Mutating a minibinder against a PAS domain-containing protein

The binder covers an exposed strand, and the helical and loop surface beside it, on a PAS domain-containing protein from Alphaproteobacteria. This patch mixes hydrophobic and charged side chains. The 70-residue minibinder pairs its second strand with the target's strand and lays its first helix alongside.

Target sequence: MANETAAQFSERRMVGRALARWDALRGERRFPNRADCEAFGESGLADNMFLIEVTRNEDHDEVVSSGPTFRSALAIDPVGRKAMKVLPSATERGLSFCRVAAELKKPVADVGQFTNARGEEVLYRSILLPLSDDQENINYLLGAFSYKVAA

Starting binder sequence: MFVLIFEIMLKYLKEFLQKVIKLAKEKEEKGEDFNIFIEIKKLSEDTFEITIDFELEDDYDDVKEIADLF

Computed backbone of the complex, before any changes:
Amino acid sequence: MANETAAQFSERRMVGRALARWDALRGERRFPNRADCEAFGESGLADNMFLIEVTRNEDHDEVVSSGPTFRSALAIDPVGRKAMKVLPSATERGLSFCRVAAELKKPVADVGQFTNARGEEVLYRSILLPLSDDQENINYLLGAFSYKVAA
Amino acid sequence: MFVLIFEIMLKYLKEFLQKVIKLAKEKEEKGEDFNIFIEIKKLSEDTFEITIDFELEDDYDDVKEIADLF
Repeated sequence: MANETAAQFSERRMVGRALARWDALRGERRFPNRADCEAFGESGLADNMFLIEVTRNEDHDEVVSSGPTFRSALAIDPVGRKAMKVLPSATERGLSFCRVAAELKKPVADVGQFTNARGEEVLYRSILLPLSDDQENINYLLGAFSYKVAA
Repeated sequence: MFVLIFEIMLKYLKEFLQKVIKLAKEKEEKGEDFNIFIEIKKLSEDTFEITIDFELEDDYDDVKEIADLF
């Protein structure tokens, strides 16, 4: 009972910390740019982060970098794969939250579950944080992911 | 801060999100702020809980009007 609470705090704290960091990085602008987030050296969050390059063609949104947490949750390496093929919102719900965040131009959090490539049931919390180099169009999404295996 | 929480079926989730996206685009076109944070939580195979935090009451009212359609 008490040990589950500590794991739950870590998961909720991670998404909230990622959102707070994003908000601080953008300052008075609408979004941080790619350079603001290029170094995953920000303490405490780098392992949980991943990056999606967003294009005008939703079929081409691609994971271009990932920390170990997202990779471990999926039980496959997401780098170089299409976001629609690896994000649980797309694979489990048929609804790409990558496109929702990019079109809405706002942070989008996702809480759910899926069965990963190893057959494990994963309970997860994630957030997609829009980035813009021109302050009009979203060209990247900075993701943060936390999880635990249910079974 | 203002918070909207409601449940929605999977079959309506895409339409709801598209209407919120349309609203966001309209506010951007007018140069208006639209500061929200949306969380989508799976409750079951076909139901979700939507939680949206708003900075402005007018934005809460606009999105609540959309949510009431579902």

Structures and outcomes here are all computed: prediction, not an assay, decides each result. Mutations are always in the binder, and each variant is compared with the parent sequence, meaning the best design so far.

Applied to the starting binder, K25F+F37W+E39V+I40K is predicted to be highly detrimental to binding. No reliable complex emerges, so only the old contacts offer clues. Binder I40 rests against target F97, where lysine would put a charge in hydrophobic surroundings, and valine cannot keep the salt bridge from E39 to target R125. Any of the four mutations may contribute.

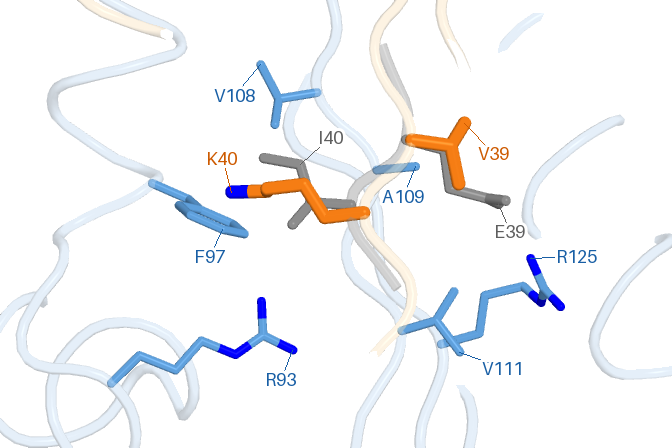
I40K and E39V, laid onto the parent's pose near target F97, A109, V111 and R125, with old side chains gray, new ones orange and target residues blue. In every panel, a dashed line is a polar contact in that particular model; only those that persist from model to model count as bonds in the text.

Modeling suggests that, upon F48I, the binder loses affinity. F48, in the binder's third strand, lies against target R93, which the smaller isoleucine hardly reaches. It probably gives up the ring's contact without supplying a replacement.

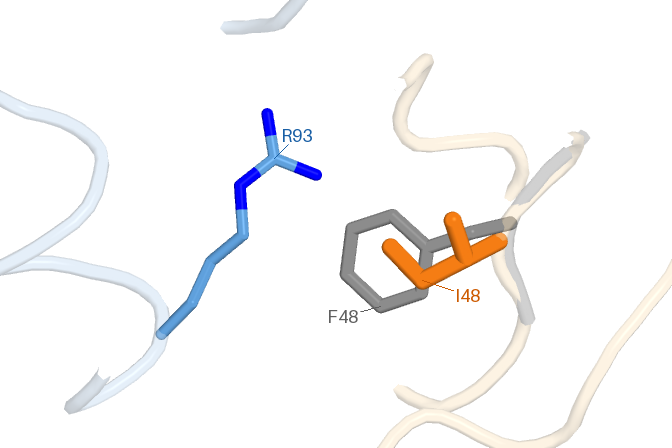
F48I beside target R93.

In terms of predicted binding, E28W is a large step backward. E28, on the binder's first helix, forms salt bridges with target R30 and K105. Tryptophan finds no lasting contact, the binder shifts, and its I36 leaves target K106. The acid may help hold the helix in place.

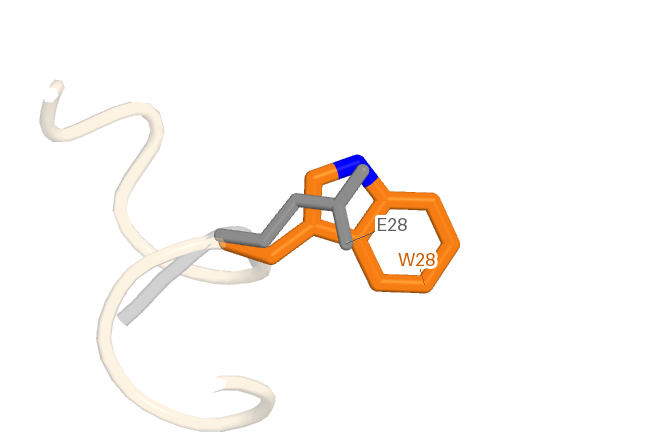
E28W, with the old binder laid onto the new pose and no target residue near enough to draw.

Q18H+E28A+N35E+F48H is predicted to be very harmful to binding. Binder E35 gains a salt bridge with target K106 and H48 a hydrogen bond to target R93, while H18 stays off the interface. However, the salt bridges at position 28 vanish and the pose moves again, which makes E28A a plausible but unproven cause.

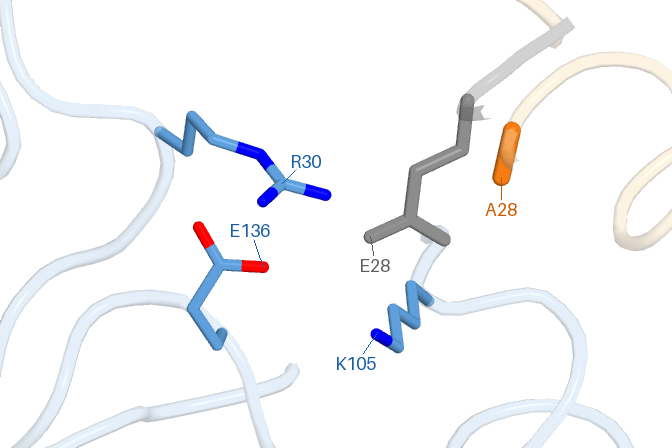
E28A with target R30, K105 and E136.

Upon E39Q, the modeled binder retains about the same affinity. Glutamine still lies against target A109 and V111 but drops the salt bridge to R125, suggesting that this charge pair is dispensable. The parent sequence stays unchanged.

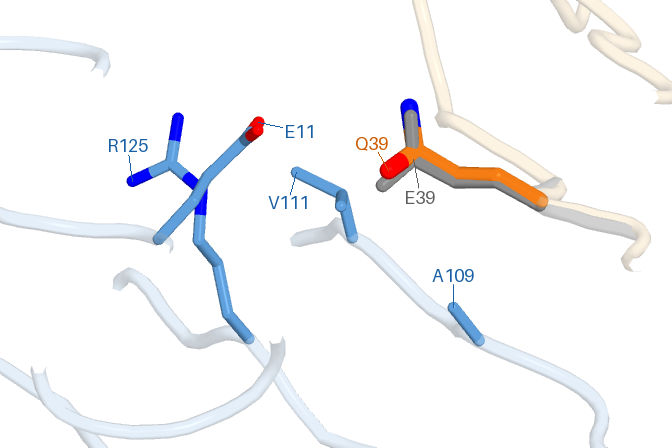
E39Q near target A109, V111 and R125.

For predicted binding, F48N is an improvement over the parent sequence and is carried forward. Asparagine replaces ring packing with a hydrogen bond to target R93. Binder L10 also comes against R93, although I36 loses touch with target K106. Unlike isoleucine, asparagine can accept a hydrogen bond from arginine, which may explain why the two smaller side chains fare differently.

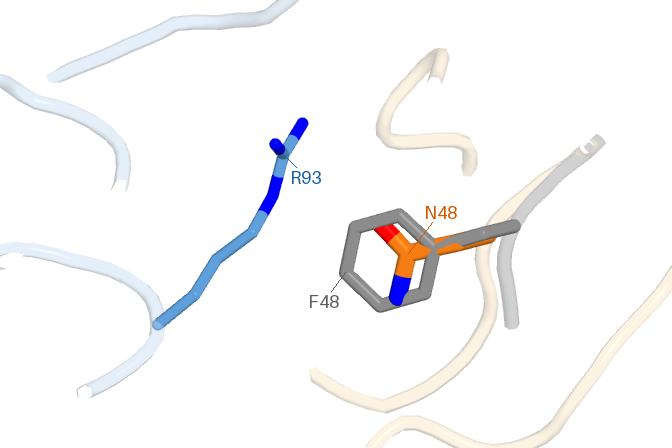
F48N beside target R93.

Applied to this new parent, Q18H+F37R+I40M+N48D is expected to damage binding severely. The variant cannot be placed on the target with confidence. Binder F37 had covered target L19, P107, A109 and I127, a nonpolar patch that seems ill suited to arginine. Aspartate at 48 could in principle pair with target R93, but its own effect cannot be separated here.

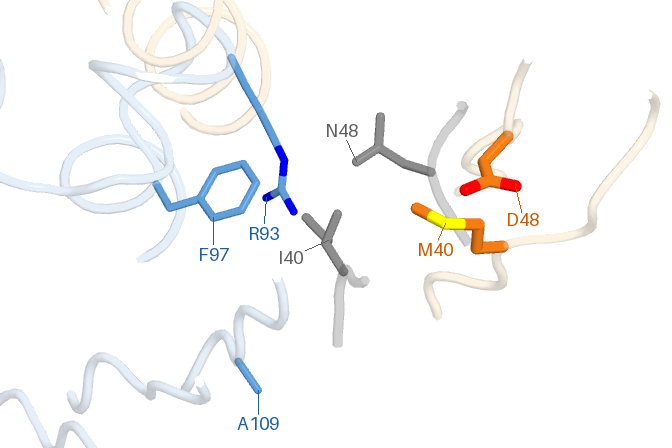
I40M and N48D, laid onto the parent's pose near target R93, F97 and A109.

Modeling suggests that, with M9K+L10Q+K14E+F37V, the binder gains affinity, and all four mutations join the parent sequence. Binder Q10 trades packing on target R93 for a hydrogen bond to its backbone. E14 touches target L95 as lysine did, and position 9 remains out of contact. V37 keeps target L19 and P107 but gives up A109 and I127.

Elsewhere, binder L13 reaches target F97, I36 regains target K106, and I38 adds a backbone hydrogen bond to target P107. Valine is compact and favors strands, so it may let the two strands pair more closely, though the gain belongs to the set.

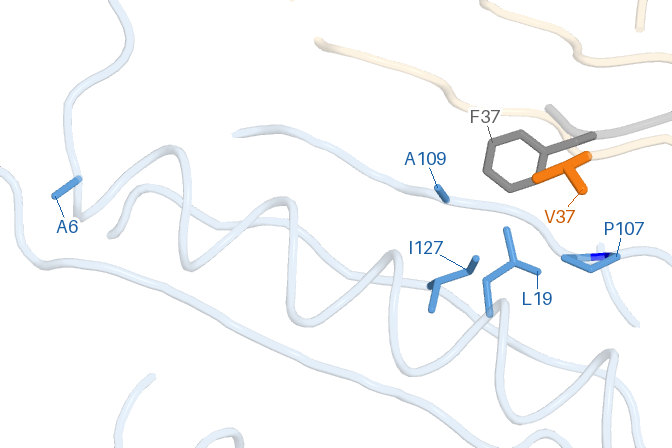
F37V among target L19, P107, A109 and I127.

In computed binding, L17S+I21V+E39M+K41L falls far behind the parent sequence, with no dependable bound structure. In the parent, binder L17 and I21 both meet target V100, and I21 also meets E103 and L104. Shortening both and making one polar probably undermines this hydrophobic face of the helix, although the two strand mutations may also matter.

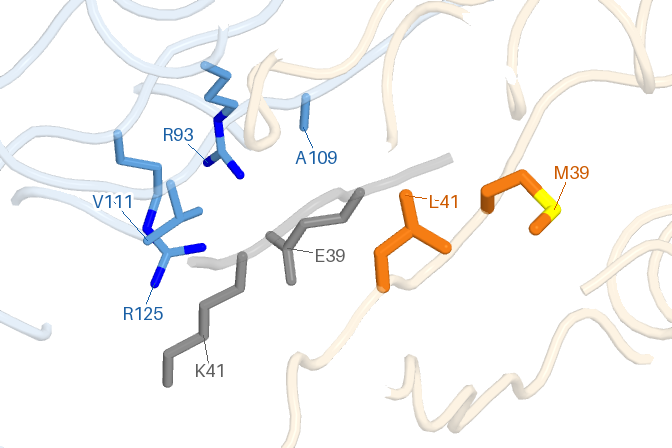
E39M and K41L, laid onto the parent's pose near target A109, V111 and R125.

Q18Y is predicted to be neutral for binding and is not kept. Glutamine only grazes target E103, whereas tyrosine lies against it and donates a hydrogen bond, and binder K25 gains a salt bridge to the same residue. These added contacts do not explain the unchanged outcome.

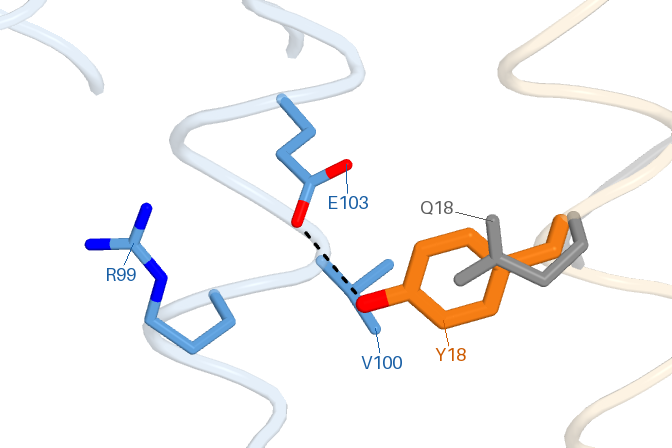
Q18Y near target R99, V100 and E103.

With E28D, the binder roughly holds its modeled affinity, and the parent keeps E28. The shorter acid preserves the salt bridge to target R30 and loses the one to K105, but also avoids the nearby negative charge of target E136. Those effects may offset each other.

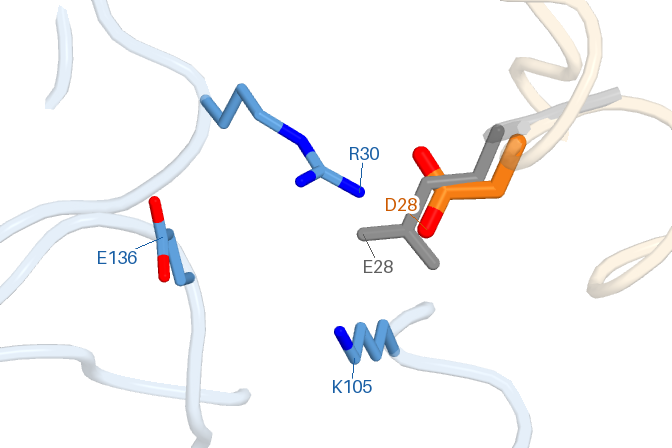
E28D with target R30, K105 and E136.

In terms of predicted binding, K41R is neither a gain nor a loss, so lysine stays. Both side chains rest on target V111, presumably through the nonpolar stretch that each carries below its charged tip.

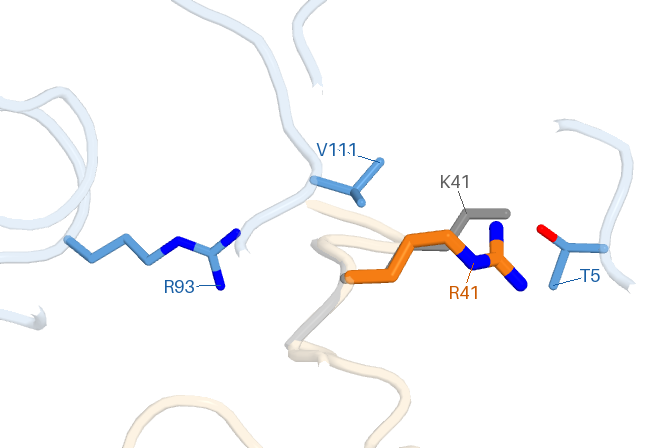
K41R near target T5, R93 and V111.

Applied to this binder, I21N+E28L+I38L+I40D is predicted to be strongly detrimental. Its placement on the target is uncertain. The set puts polar groups where binder I21 met target V100 and L104 and where I40 met target F97, and it removes the acid facing target R30. Any of these could be costly, and the effect of the milder I38L is hidden among them.

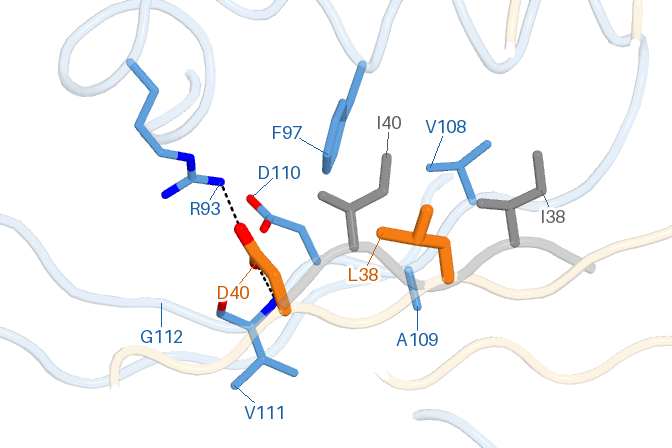
I40D and I38L with target R93, F97, V108, A109 and V111.

Modeling suggests that, upon K42R, affinity stays about level, and the mutation is not adopted. The backbone hydrogen bond with target V111 persists. Arginine adds a hydrogen bond to the backbone of target E92 and leans on R93, but repulsion between the two arginines may cancel the benefit.

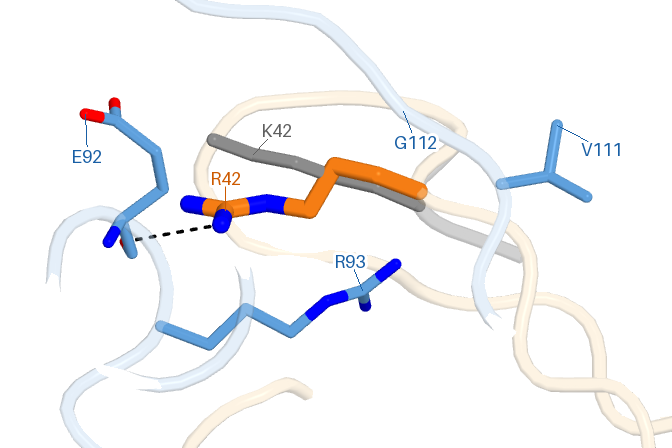
K42R near target E92, R93 and V111.

For predicted binding, E28K+E39D+K41A+K42P is a major setback. No trustworthy pose is available, but the parent suggests reasons. Lysine at 28 would face the positive target residues R30 and K105, while the shorter side chains at 39 and 41 would offer less to target V111. Proline lacks a backbone NH and could disturb strand pairing at 42.

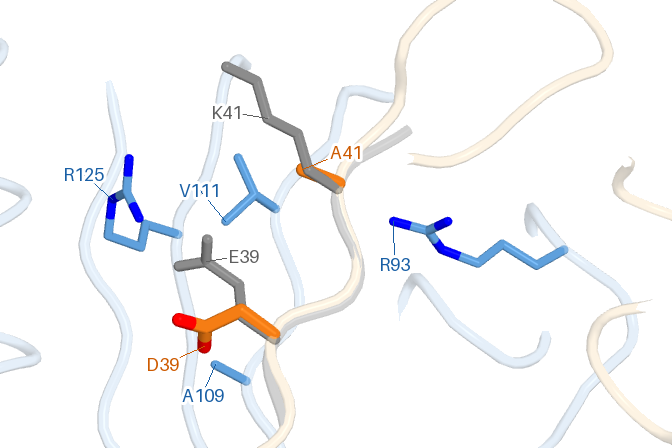
E39D and K41A, laid onto the parent's pose near target A109, V111 and R125.

L13Y+Q18M+I38Y+E39K is expected to weaken binding greatly. Binder Y13 keeps target L95 and F97, and M18 makes no stable contact. Y38 preserves its backbone hydrogen bonds but moves its packing from target L104 to V108, while K39 loses the salt bridge to target R125. Binder E14, I21 and V37 also lose target L95, V100 and P107, respectively. Added bulk, perhaps together with the reversed charge, may loosen the fit along both helix and strand.

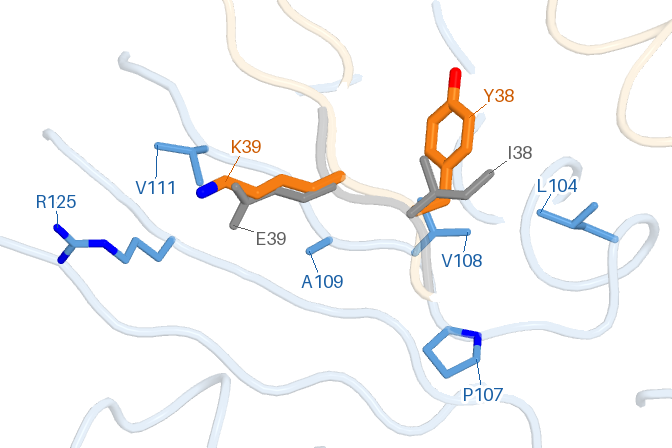
I38Y and E39K near target L104, V108, A109 and R125.

Upon A24M+V37F+K42R+D59N, the modeled binder loses affinity. M24 makes fuller contact with target L104, F37 recovers target A109 and I127, R42 bonds to the backbone of target E92, and N59 stays clear of the interface. Yet binder I21 loses target V100, and I38 loses its backbone bond to target P107. That bond appeared in the set containing F37V, hinting that a large ring at 37 hinders strand pairing, though neither variant isolates it.

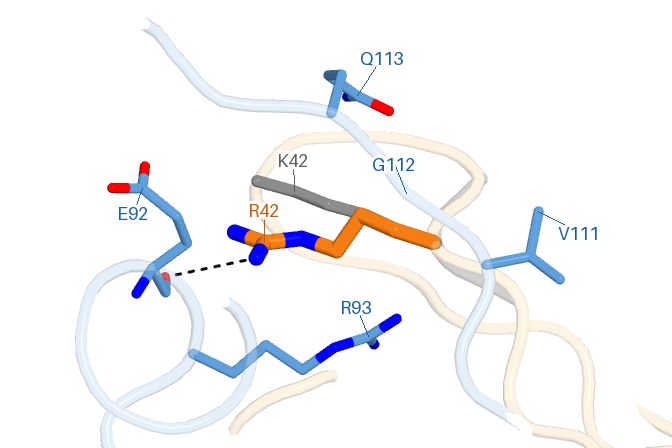
K42R near target E92, R93, V111 and Q113.

The best design overall carries M9K+L10Q+K14E+F37V+F48N. It is predicted to bind better than the starting binder, and its interface is modeled with confidence.

Final binder sequence: MFVLIFEIKQKYLEEFLQKVIKLAKEKEEKGEDFNIVIEIKKLSEDTNEITIDFELEDDYDDVKEIADLF

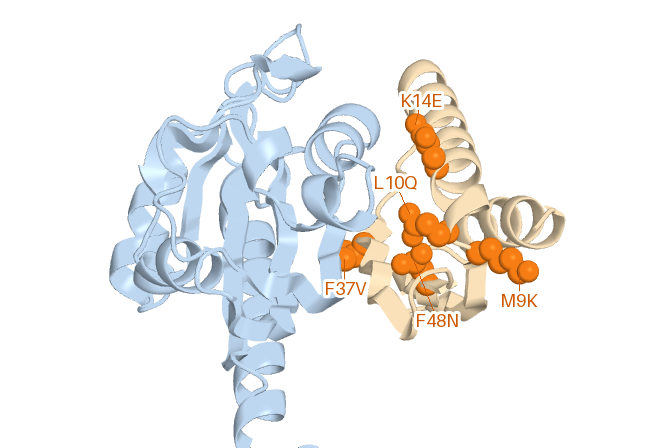
The whole final complex, with the target pale blue, the binder pale orange and side chains that differ from the start as orange spheres.

Against this target, the predictions favor a binder strand whose backbone at positions 38, 40 and 42 pairs with target P107, A109 and V111. The best design places isoleucines at 38 and 40 against target L104 and F97, with a compact valine at 37. On its helix, hydrophobic L13, L17 and I21 cover target L95, F97, V100 and L104.

Around that core, the predictions favor an acid at binder position 28, facing target R30, and asparagine at 48, hydrogen bonding to target R93. Glutamine at 10 reaches the backbone of the same arginine, although its benefit is seen only as part of a set. Tyrosine at 18, glutamine at 39 and arginine at 41 or 42 are each tolerated without predicted gain.

The predictions disfavor tryptophan at 28 and isoleucine at 48. With less certainty about the individual mutations, they also disfavor sets that remove the acid at 28, make the hydrophobic positions polar, or put proline or extra aromatic bulk into the pairing strand.